The target was a PadR family transcriptional regulator from Clostridia, possibly a single domain of the protein.

Target sequence: MDHGSGHRHGDCKCAGAPMERFVQPCLLLLLHRQSTHGYDLIHSLEEFGFTDNEADPGTVYRNLRRMEEEGLVSSRWETGGGGPAKRLYRLTPEGEELLHAWAESVEHNKQRLENFLSRYRREFNTGG

The binder was a nanobody, numbered here sequentially along its chain.

Starting sequence: EVQLVESGGGLVQAGGSLRLSCVASGIDFSEVAMAWYRQPPGNERDWVATIKLSNTKYADSVKGRFTVSRDNAKNTLYLQMNSLEPEDTATYYCWDMDAEIWGQGTLVTVSS

The two are predicted to dock like this:
């Protein structure tokens, strides 16, 4: 870990890495679970703790377009159910590969943070 | 074909109010997710508000001053802007999130 990984970890310069970098892996994970539409993805991001400003529609749609350009997701227009046409997004095999890489990076960063908290708790809650 | 036409922009004094309209054609408006964005001069488009059914959300910078609403019978989205500040000067766009289509925009200028 990855000095080459995203800004999420690494330098562990403190808690508070921008949540915006976490939008992509969360979208990949949501799309692995179920192909769906942009509005539903925006709503589902609340489950990861994003504020409305961190996950505004423009930010989410920019991520989706970028990921589609990179072959990580694909989309098609869908008119099922008689309502207005909506773009359905789905995860590609390449996107799934990236999702797994993200999970490994996130796990590594989690361990570093847990090590810090363990030392903190021993220092201040010590019974030995 | 979905088309969005904004109107209601203009010059207003700081502290004043203005109501923008966005008329949609070519769709059944009632369940469409819609948003307002604005582009200040020389800047990128910023999110303002989102509405789907009765669920509304607002950018922090406009909470308490702006209200998004819609009249499904008229296929019209509204943005009521109160307590306007010079920083609210921008071209305001409506956006059909489902169709991913923007309107042409309407200019709002707030003078001090």
């Amino acid at each position: 870990m990855d000095h080459g990984s995203g800004h999420r970890h690494g330098d562990c310069k403190c808690a508070g890495a921008p949540m915006e970098r976490f939008v992509q892996p969360c979208l990949l994970l949501l799309l692995h679970r179920q192909s769906t539409h942009g509005y539903d993805l925006i709503h589902s991001l609340e489950e990861f703790g994003f504020t409305d400003n961190e996950a505004d529609p423009g930010t989410v749609y920019r991520n989706l377009r970028r990921m589609e350009e990179e072959g990580l997701v694909s989309s098609r227009w869908e008119t099922g159910g008689g309502g207005p046409a909506k773009r359905l997004y789905r995860l590609t095999p390449e996107g799934e590969e990236l999702l797994h890489a993200w999970a490994e990076s996130v796990e590594h960063n989690k361990q570093r943070l847990e090590n810090f908290l363990s030392r903190y708790r021993r220092e201040f809650n010590t019974g030995g | 074909e979905v088309q969005l036409v904004e109107s209601g922009g203009g010059l207003v004094q700081a502290g004043g109010s203005l109501r923008l309209s966005c008329v949609a054609s070519g769709i059944d408006f009632s369940e469409v997710a819609m948003a307002w964005y604005r582009q200040p001069p020389g800047n990128e488009r910023d999110w303002v508000a989102t509405i789907k059914l009765s669920n509304t959300k607002y950018a922090d910078s406009v909470k308490g001053r702006f209200t998004v609403s819609r009249d499904n019978a008229k296929n019209t989205l509204y943005l009521q802007m109160n307590s306007l500040e010079p920083e609210d000067t921008a071209t305001y766009y409506c956006w059909d999130m489902d169709a991913e289509i923007w309107g042409q925009g309407t200019l709002v200028t707030v003078s001090s």

The target's site spanned helical residues, including Y39, E46, D52, P57 and Y61, strand residues W77, K86, R87 and Y89, and loop residues D56, P84 and A85. All structures and binding outcomes below were computed, not measured. Each step made substitutions in the incumbent, the best design up to that point.

## Step 1: CDR1, CDR2 and CDR3

The affinity of V32I+N55L+M97T+D98Y was estimated to be far below the incumbent's. No reliable pose emerged. In the starting binder, M97 had rested on the target's Y39 and P57, and D98 on its K86. Shortening one and removing the other's charge may have hurt, but neither change was isolated.

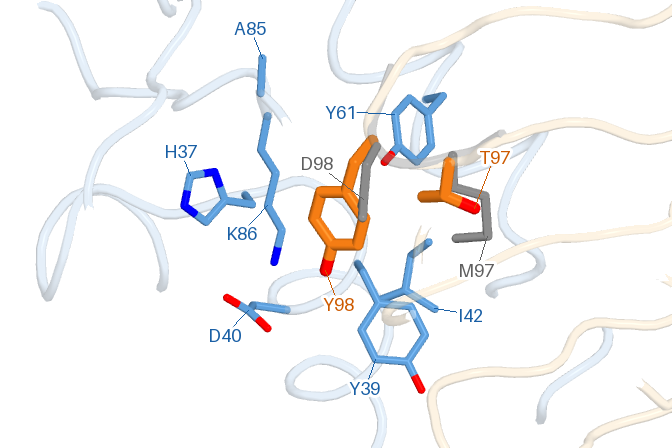
D98Y and M97T, laid onto the earlier pose near target Y39, Y61 and K86, with old side chains gray, new ones orange and target residues blue. Throughout, dashed lines are the polar contacts of just the one model drawn; the description keeps to bonds found in a majority of the models.

## Step 2: positions 32 and 100

With V32Y+E100L, the predicted result was a loss of binding. In CDR3, E100 had formed a salt bridge with the target's R87 and a hydrogen bond with its Y89. Leucine lay against target Y61, W77 and R87 but could make neither bond, a plausible cost. In CDR1, Y32 only grazed the target's P84, where valine had packed.

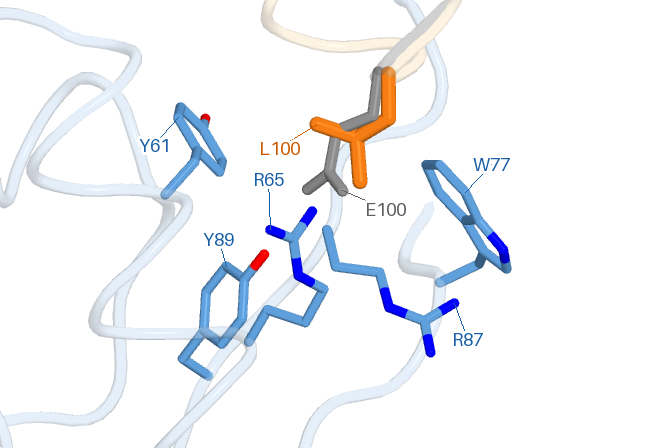
E100L with target Y61, W77, R87 and Y89.

## Step 3: positions 55 and 57

By the model's reckoning, N55Y+K57Q was a much weaker binder than the incumbent and had no dependable pose. In CDR2, K57 had paired with two target acids, E46 and D52. Neutral glutamine could not preserve those salt bridges, although the bulky tyrosine at 55 may also have mattered.

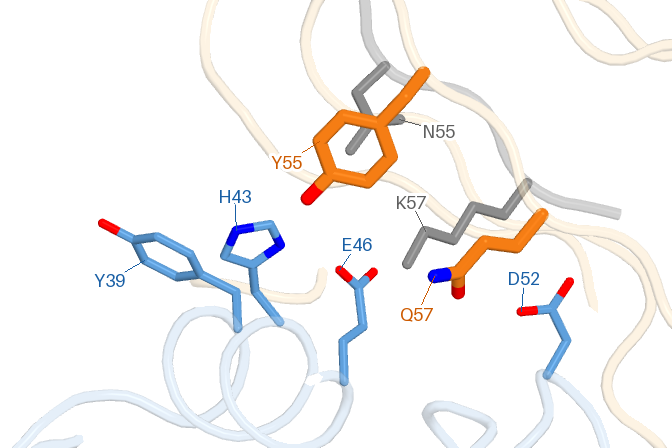
K57Q and N55Y with target Y39, H43, E46 and D52.

## Step 4: positions 33 and 99

In this model, A33P+A99Q appeared to leave the binder better at binding, and it became the incumbent. P33 kept alanine's contact with the target's Y39, perhaps while stiffening CDR1. Q99 reached the target's P84, whereas alanine had only brushed W77 and A85. An unfavorable approach between binder K52 and target K86, both positive, also disappeared. Neither substitution could be credited separately.

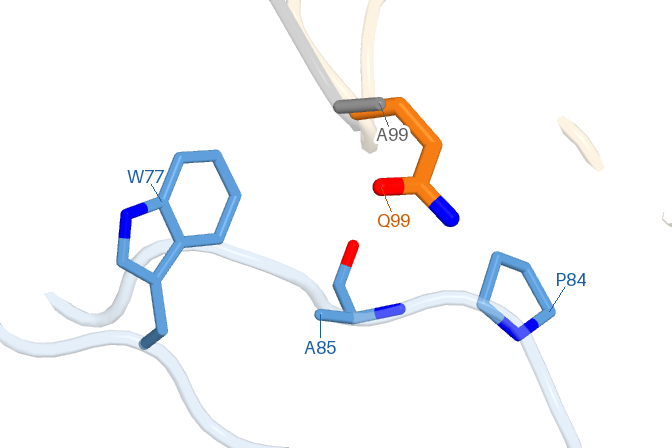
A99Q with target W77, P84 and A85.

## Step 5: positions 27, 55, 95 and 100

What I27W+N55W+W95I+E100W produced was far weaker predicted binding, with no trustworthy pose. The binder's I27 had touched target P84, and its W95 had covered target P57 and Y61. Shrinking that ring, losing E100's polar bonds and accommodating three new tryptophans were all possible causes.

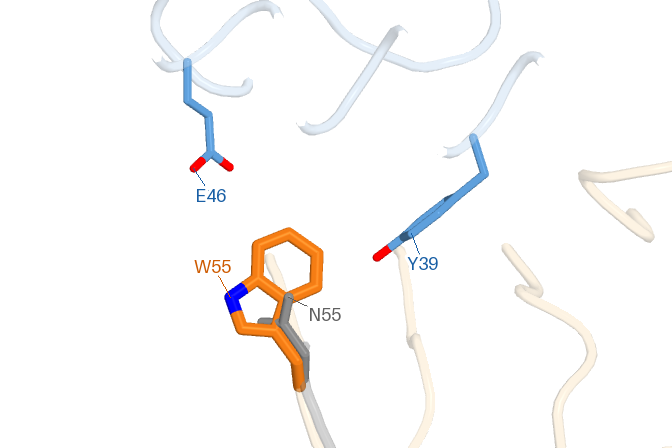
N55W, laid onto the earlier pose, with target Y39 and E46.

## Step 6: position 55

The N55F variant's affinity was estimated to be far lower than the incumbent's. Asparagine had scarcely met the target's Y39, yet this one substitution left the model unable to place the binder confidently. Lost contacts explained little; a large hydrophobic group may have suited this part of CDR2 poorly. That suggested position 55 could have contributed in steps 1, 3 and 5 too.

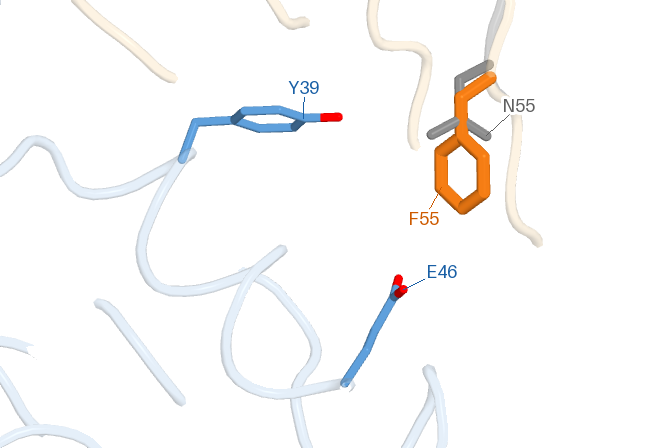
N55F, laid onto the earlier pose, with target Y39 and E46.

## Step 7: CDR2 and position 98

Taking on T50D+N55D+A59V+D98N brought a large predicted loss of binding and an uncertain pose. The three CDR2 residues had made only glancing contacts, while D98 had lain against the target's K86. Asparagine gave up the charge complementary to that lysine, but the cause remained unresolved.

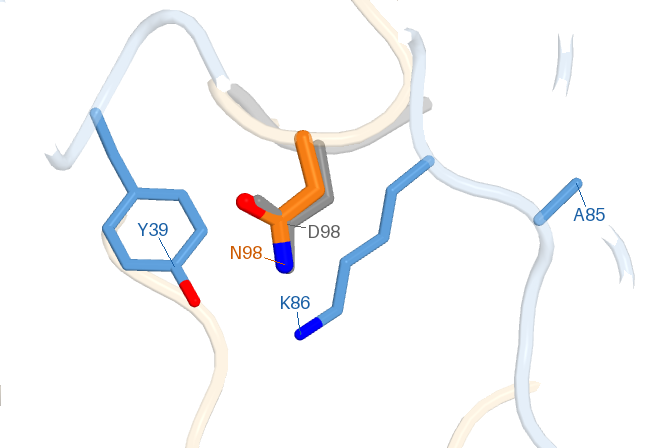
D98N with target Y39, A85 and K86.

## Step 8: position 97

The model rated M97L a stronger binder, making it the incumbent. Like methionine, leucine packed against the target's Y39 and P57 and hydrogen-bonded through its backbone to Y61. Nearby, binder W95 gained contact with target G58, while binder D60 lost a hydrogen bond to target N53. The branched, less flexible leucine may have seated this hydrophobic cluster more snugly.

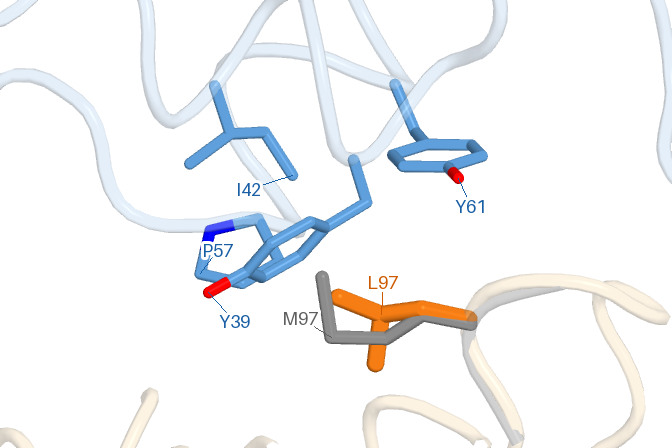
M97L with target Y39, I42, P57 and Y61.

## Step 9: positions 57, 58, 99 and 100

K57S+Y58W+Q99R+E100Y appeared in the model to leave the binder much worse at binding. No convincing pose was found. The substitutions removed both the lysine that paired with target E46 and D52 and the glutamate that paired with target R87. Losing two charged anchors together was a likely explanation.

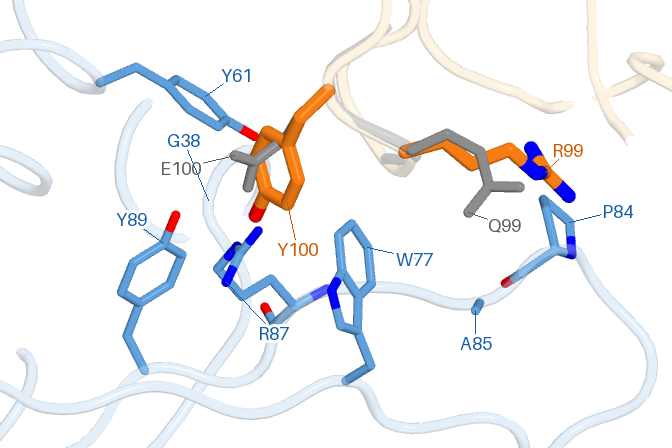
E100Y and Q99R, laid onto the earlier pose, with target Y61, W77, P84, R87 and Y89.

## Step 10: position 58 and CDR3

Y58W+W95Y+L97N+D98N produced far weaker predicted binding, without a settled pose. The binder's W95 and L97 had together covered the target's Y39, P57, G58 and Y61. A smaller ring and a polar amide probably matched that surface less well, though the other two substitutions could have contributed.

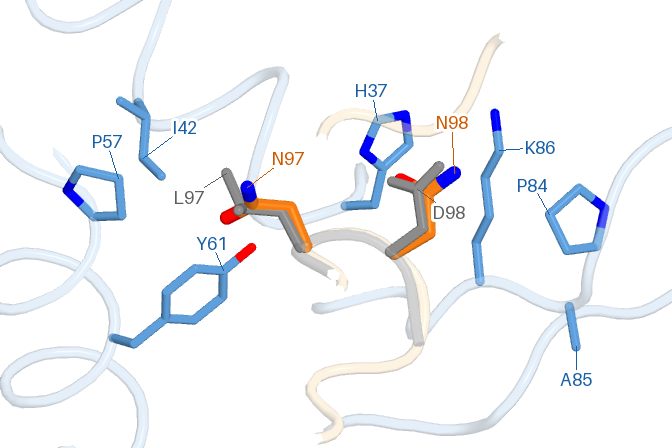
L97N and D98N with target P57, Y61 and K86.

## Step 11: positions 32 and 97

The estimated affinity of V32I+L97F fell far below the incumbent's. I32 still touched target P84, and F97 added packing against target I42 and Y61. However, the binder lost its Y37 hydrogen bond to target D56, its W47 contact with target N53 and its W95 contact with target G58. The larger ring may have displaced its neighbors, at a cost that the new contacts did not repay.

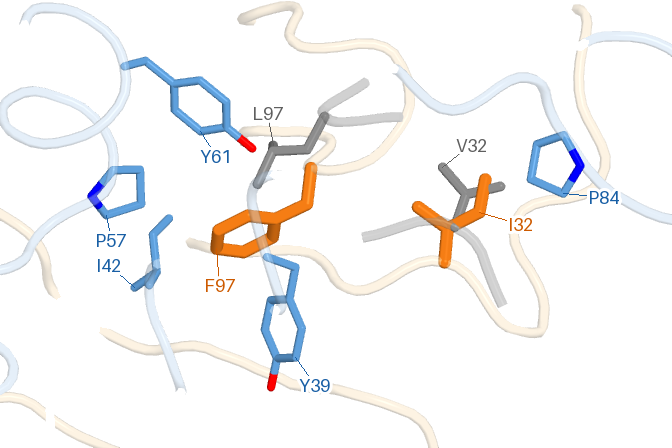
L97F and V32I with target Y39, I42, P57, Y61 and P84.

## Step 12: positions 33 and 50

With P33V+T50E, the binder was predicted to suffer a large loss of binding, and its placement was unreliable. P33 had rested on the target's Y39, and T50 had skimmed Y39 and P57. A charge beside that largely nonpolar patch may have been costly, as with T50D in step 7, but neither acid was tested alone.

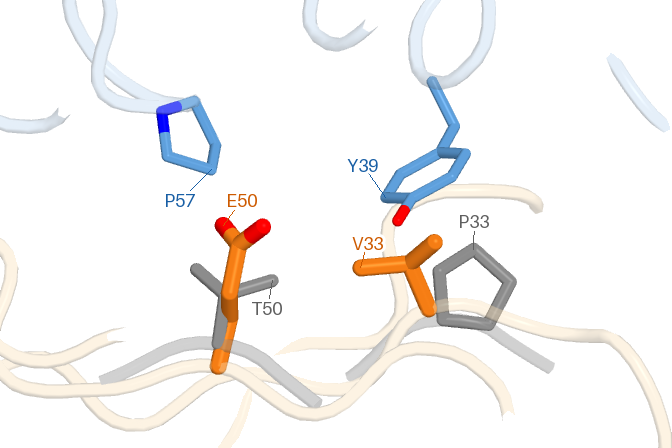
T50E and P33V, laid onto the earlier pose, with target Y39 and P57.

## Step 13: positions 32, 55, 56 and 99

By the model's reckoning, V32A+N55D+T56I+Q99T was a stronger binder, and it took over as incumbent. A32 gave up contact with target P84, but T99 kept glutamine's contact there and binder I27 gained one. D55 lightly touched target Y39 and H43, and position 56 remained without steady contact. Binder D98 now formed a salt bridge with target K86, a possible source of the gain. Evidently N55D, also present in step 7, was tolerable in this setting.

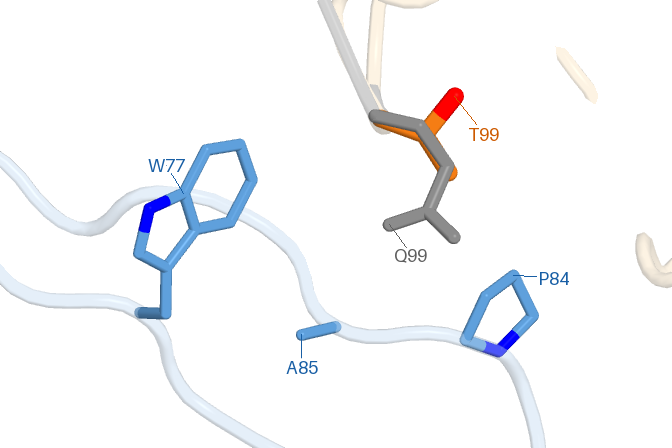
Q99T with target W77, P84 and A85.

## Step 14: position 55 and CDR3

In this model, D55Q+L97I+D98M+E100L left the binder far worse at binding. Q55 had no steady contact, while I97 retained leucine's. M98 packed against target H37, Y39 and K86, and L100 against target Y61, W77 and R87. The salt bridges to K86 and R87 and the hydrogen bond to Y89 were gone, suggesting that nonpolar packing was a poor replacement here.

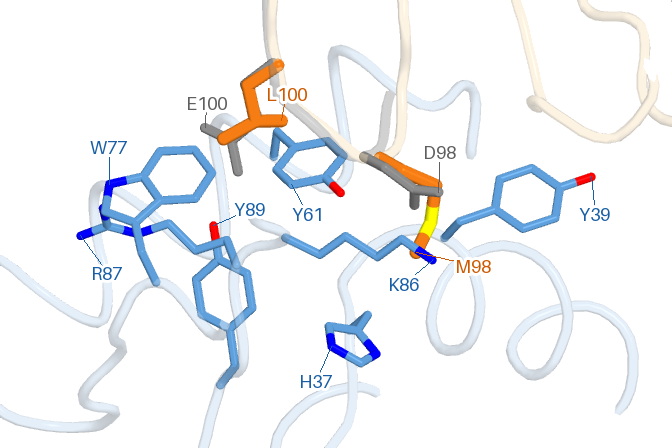
D98M and E100L with target H37, Y39, Y61, K86, R87 and Y89.

## Step 15: position 97

What L97M produced was much weaker predicted binding. Methionine kept the same target partners, Y39, P57 and Y61, but binder W95 lost its contact with target G58. This mirrored step 8 and supported the inference that leucine helped position the neighboring tryptophan.

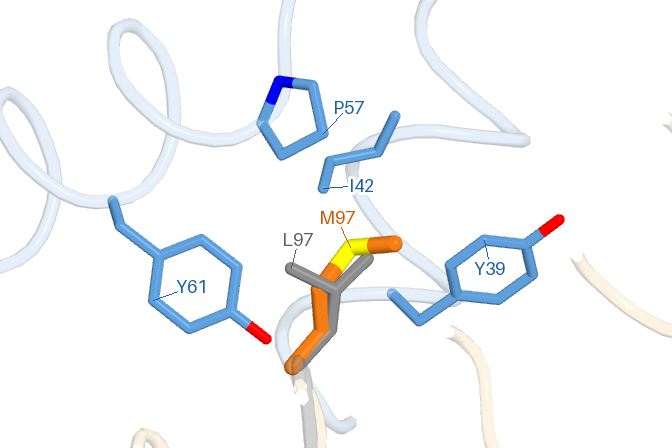
L97M with target Y39, I42, P57 and Y61.

## Step 16: position 52

The K52T variant's affinity was estimated to be far below the incumbent's. Threonine still touched the target's Y39, and the only contact lost was between binder E100 and target W77. Lysine's long chain may have covered the tyrosine better, but the contacts did not account for so large a drop.

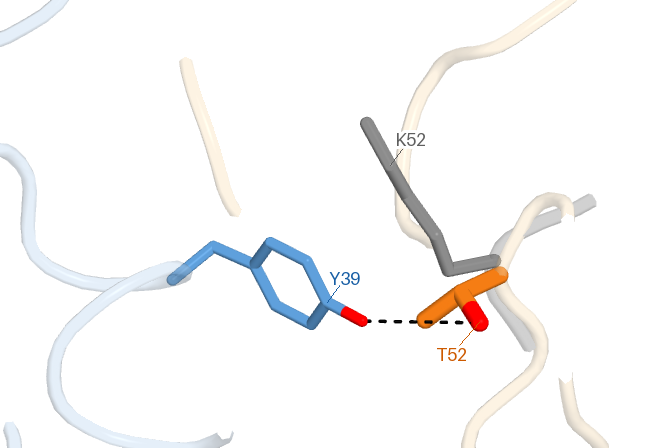
K52T with target Y39.

## Step 17: position 31

With E31N, the prediction was essentially no change in binding, and the incumbent stayed. Neither side chain at this CDR1 position made steady contact with the target, which probably explained why removing the charge mattered little.

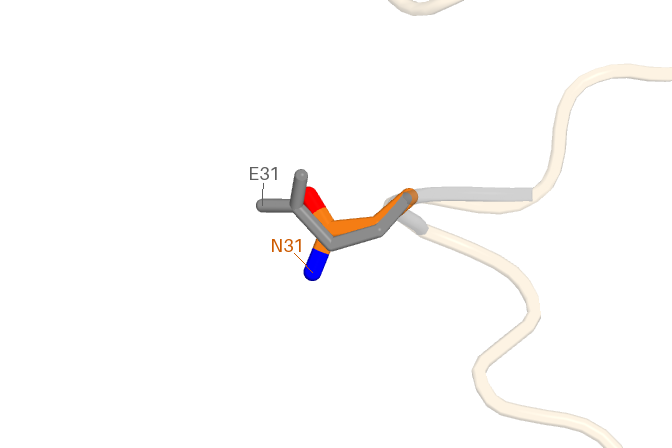
E31N, with no target residue close enough to be drawn.

## What the predictions favored

The best design came from step 13 and carried V32A+A33P+N55D+T56I+M97L+A99T relative to the start. It was predicted to bind far better than the starting nanobody, with a confidently modelled interface.

Final sequence: EVQLVESGGGLVQAGGSLRLSCVASGIDFSEAPMAWYRQPPGNERDWVATIKLSDIKYADSVKGRFTVSRDNAKNTLYLQMNSLEPEDTATYYCWDLDTEIWGQGTLVTVSS

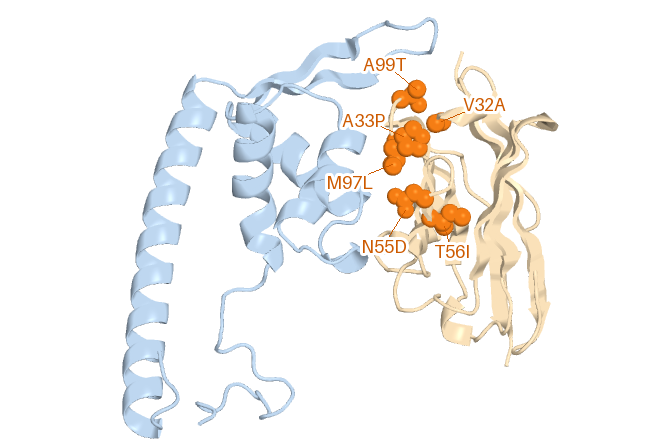
The final complex, with the target pale blue, the binder pale orange and side chains that differ from the start as orange spheres.

The predictions favored a close-fitting hydrophobic center over the target's Y39, P57, G58 and Y61, supplied by binder P33, W95, L97 and the long chain of K52. Leucine at 97 and lysine at 52 had the clearest support, from single substitutions. The binder's framework also took part: Y37 hydrogen-bonded to target D56 and the G58 backbone, and W47 lay across target D52, N53, D56 and P57. Binder V2, I27 and T99 gathered around target P84.

Around that center, the predictions favored complementary charges: a lysine at binder 57 for target E46 and D52, an aspartate at 98 for target K86, and a glutamate at 100 for target R87 and Y89. Every variant that removed one fared worse, though always alongside other changes.

They disfavored trading those charges for nonpolar packing, placing a large hydrophobic residue at binder 55, shortening K52 to threonine and replacing L97 with methionine. With less certainty, they also argued against an aromatic ring at binder 97 or an acid at 50.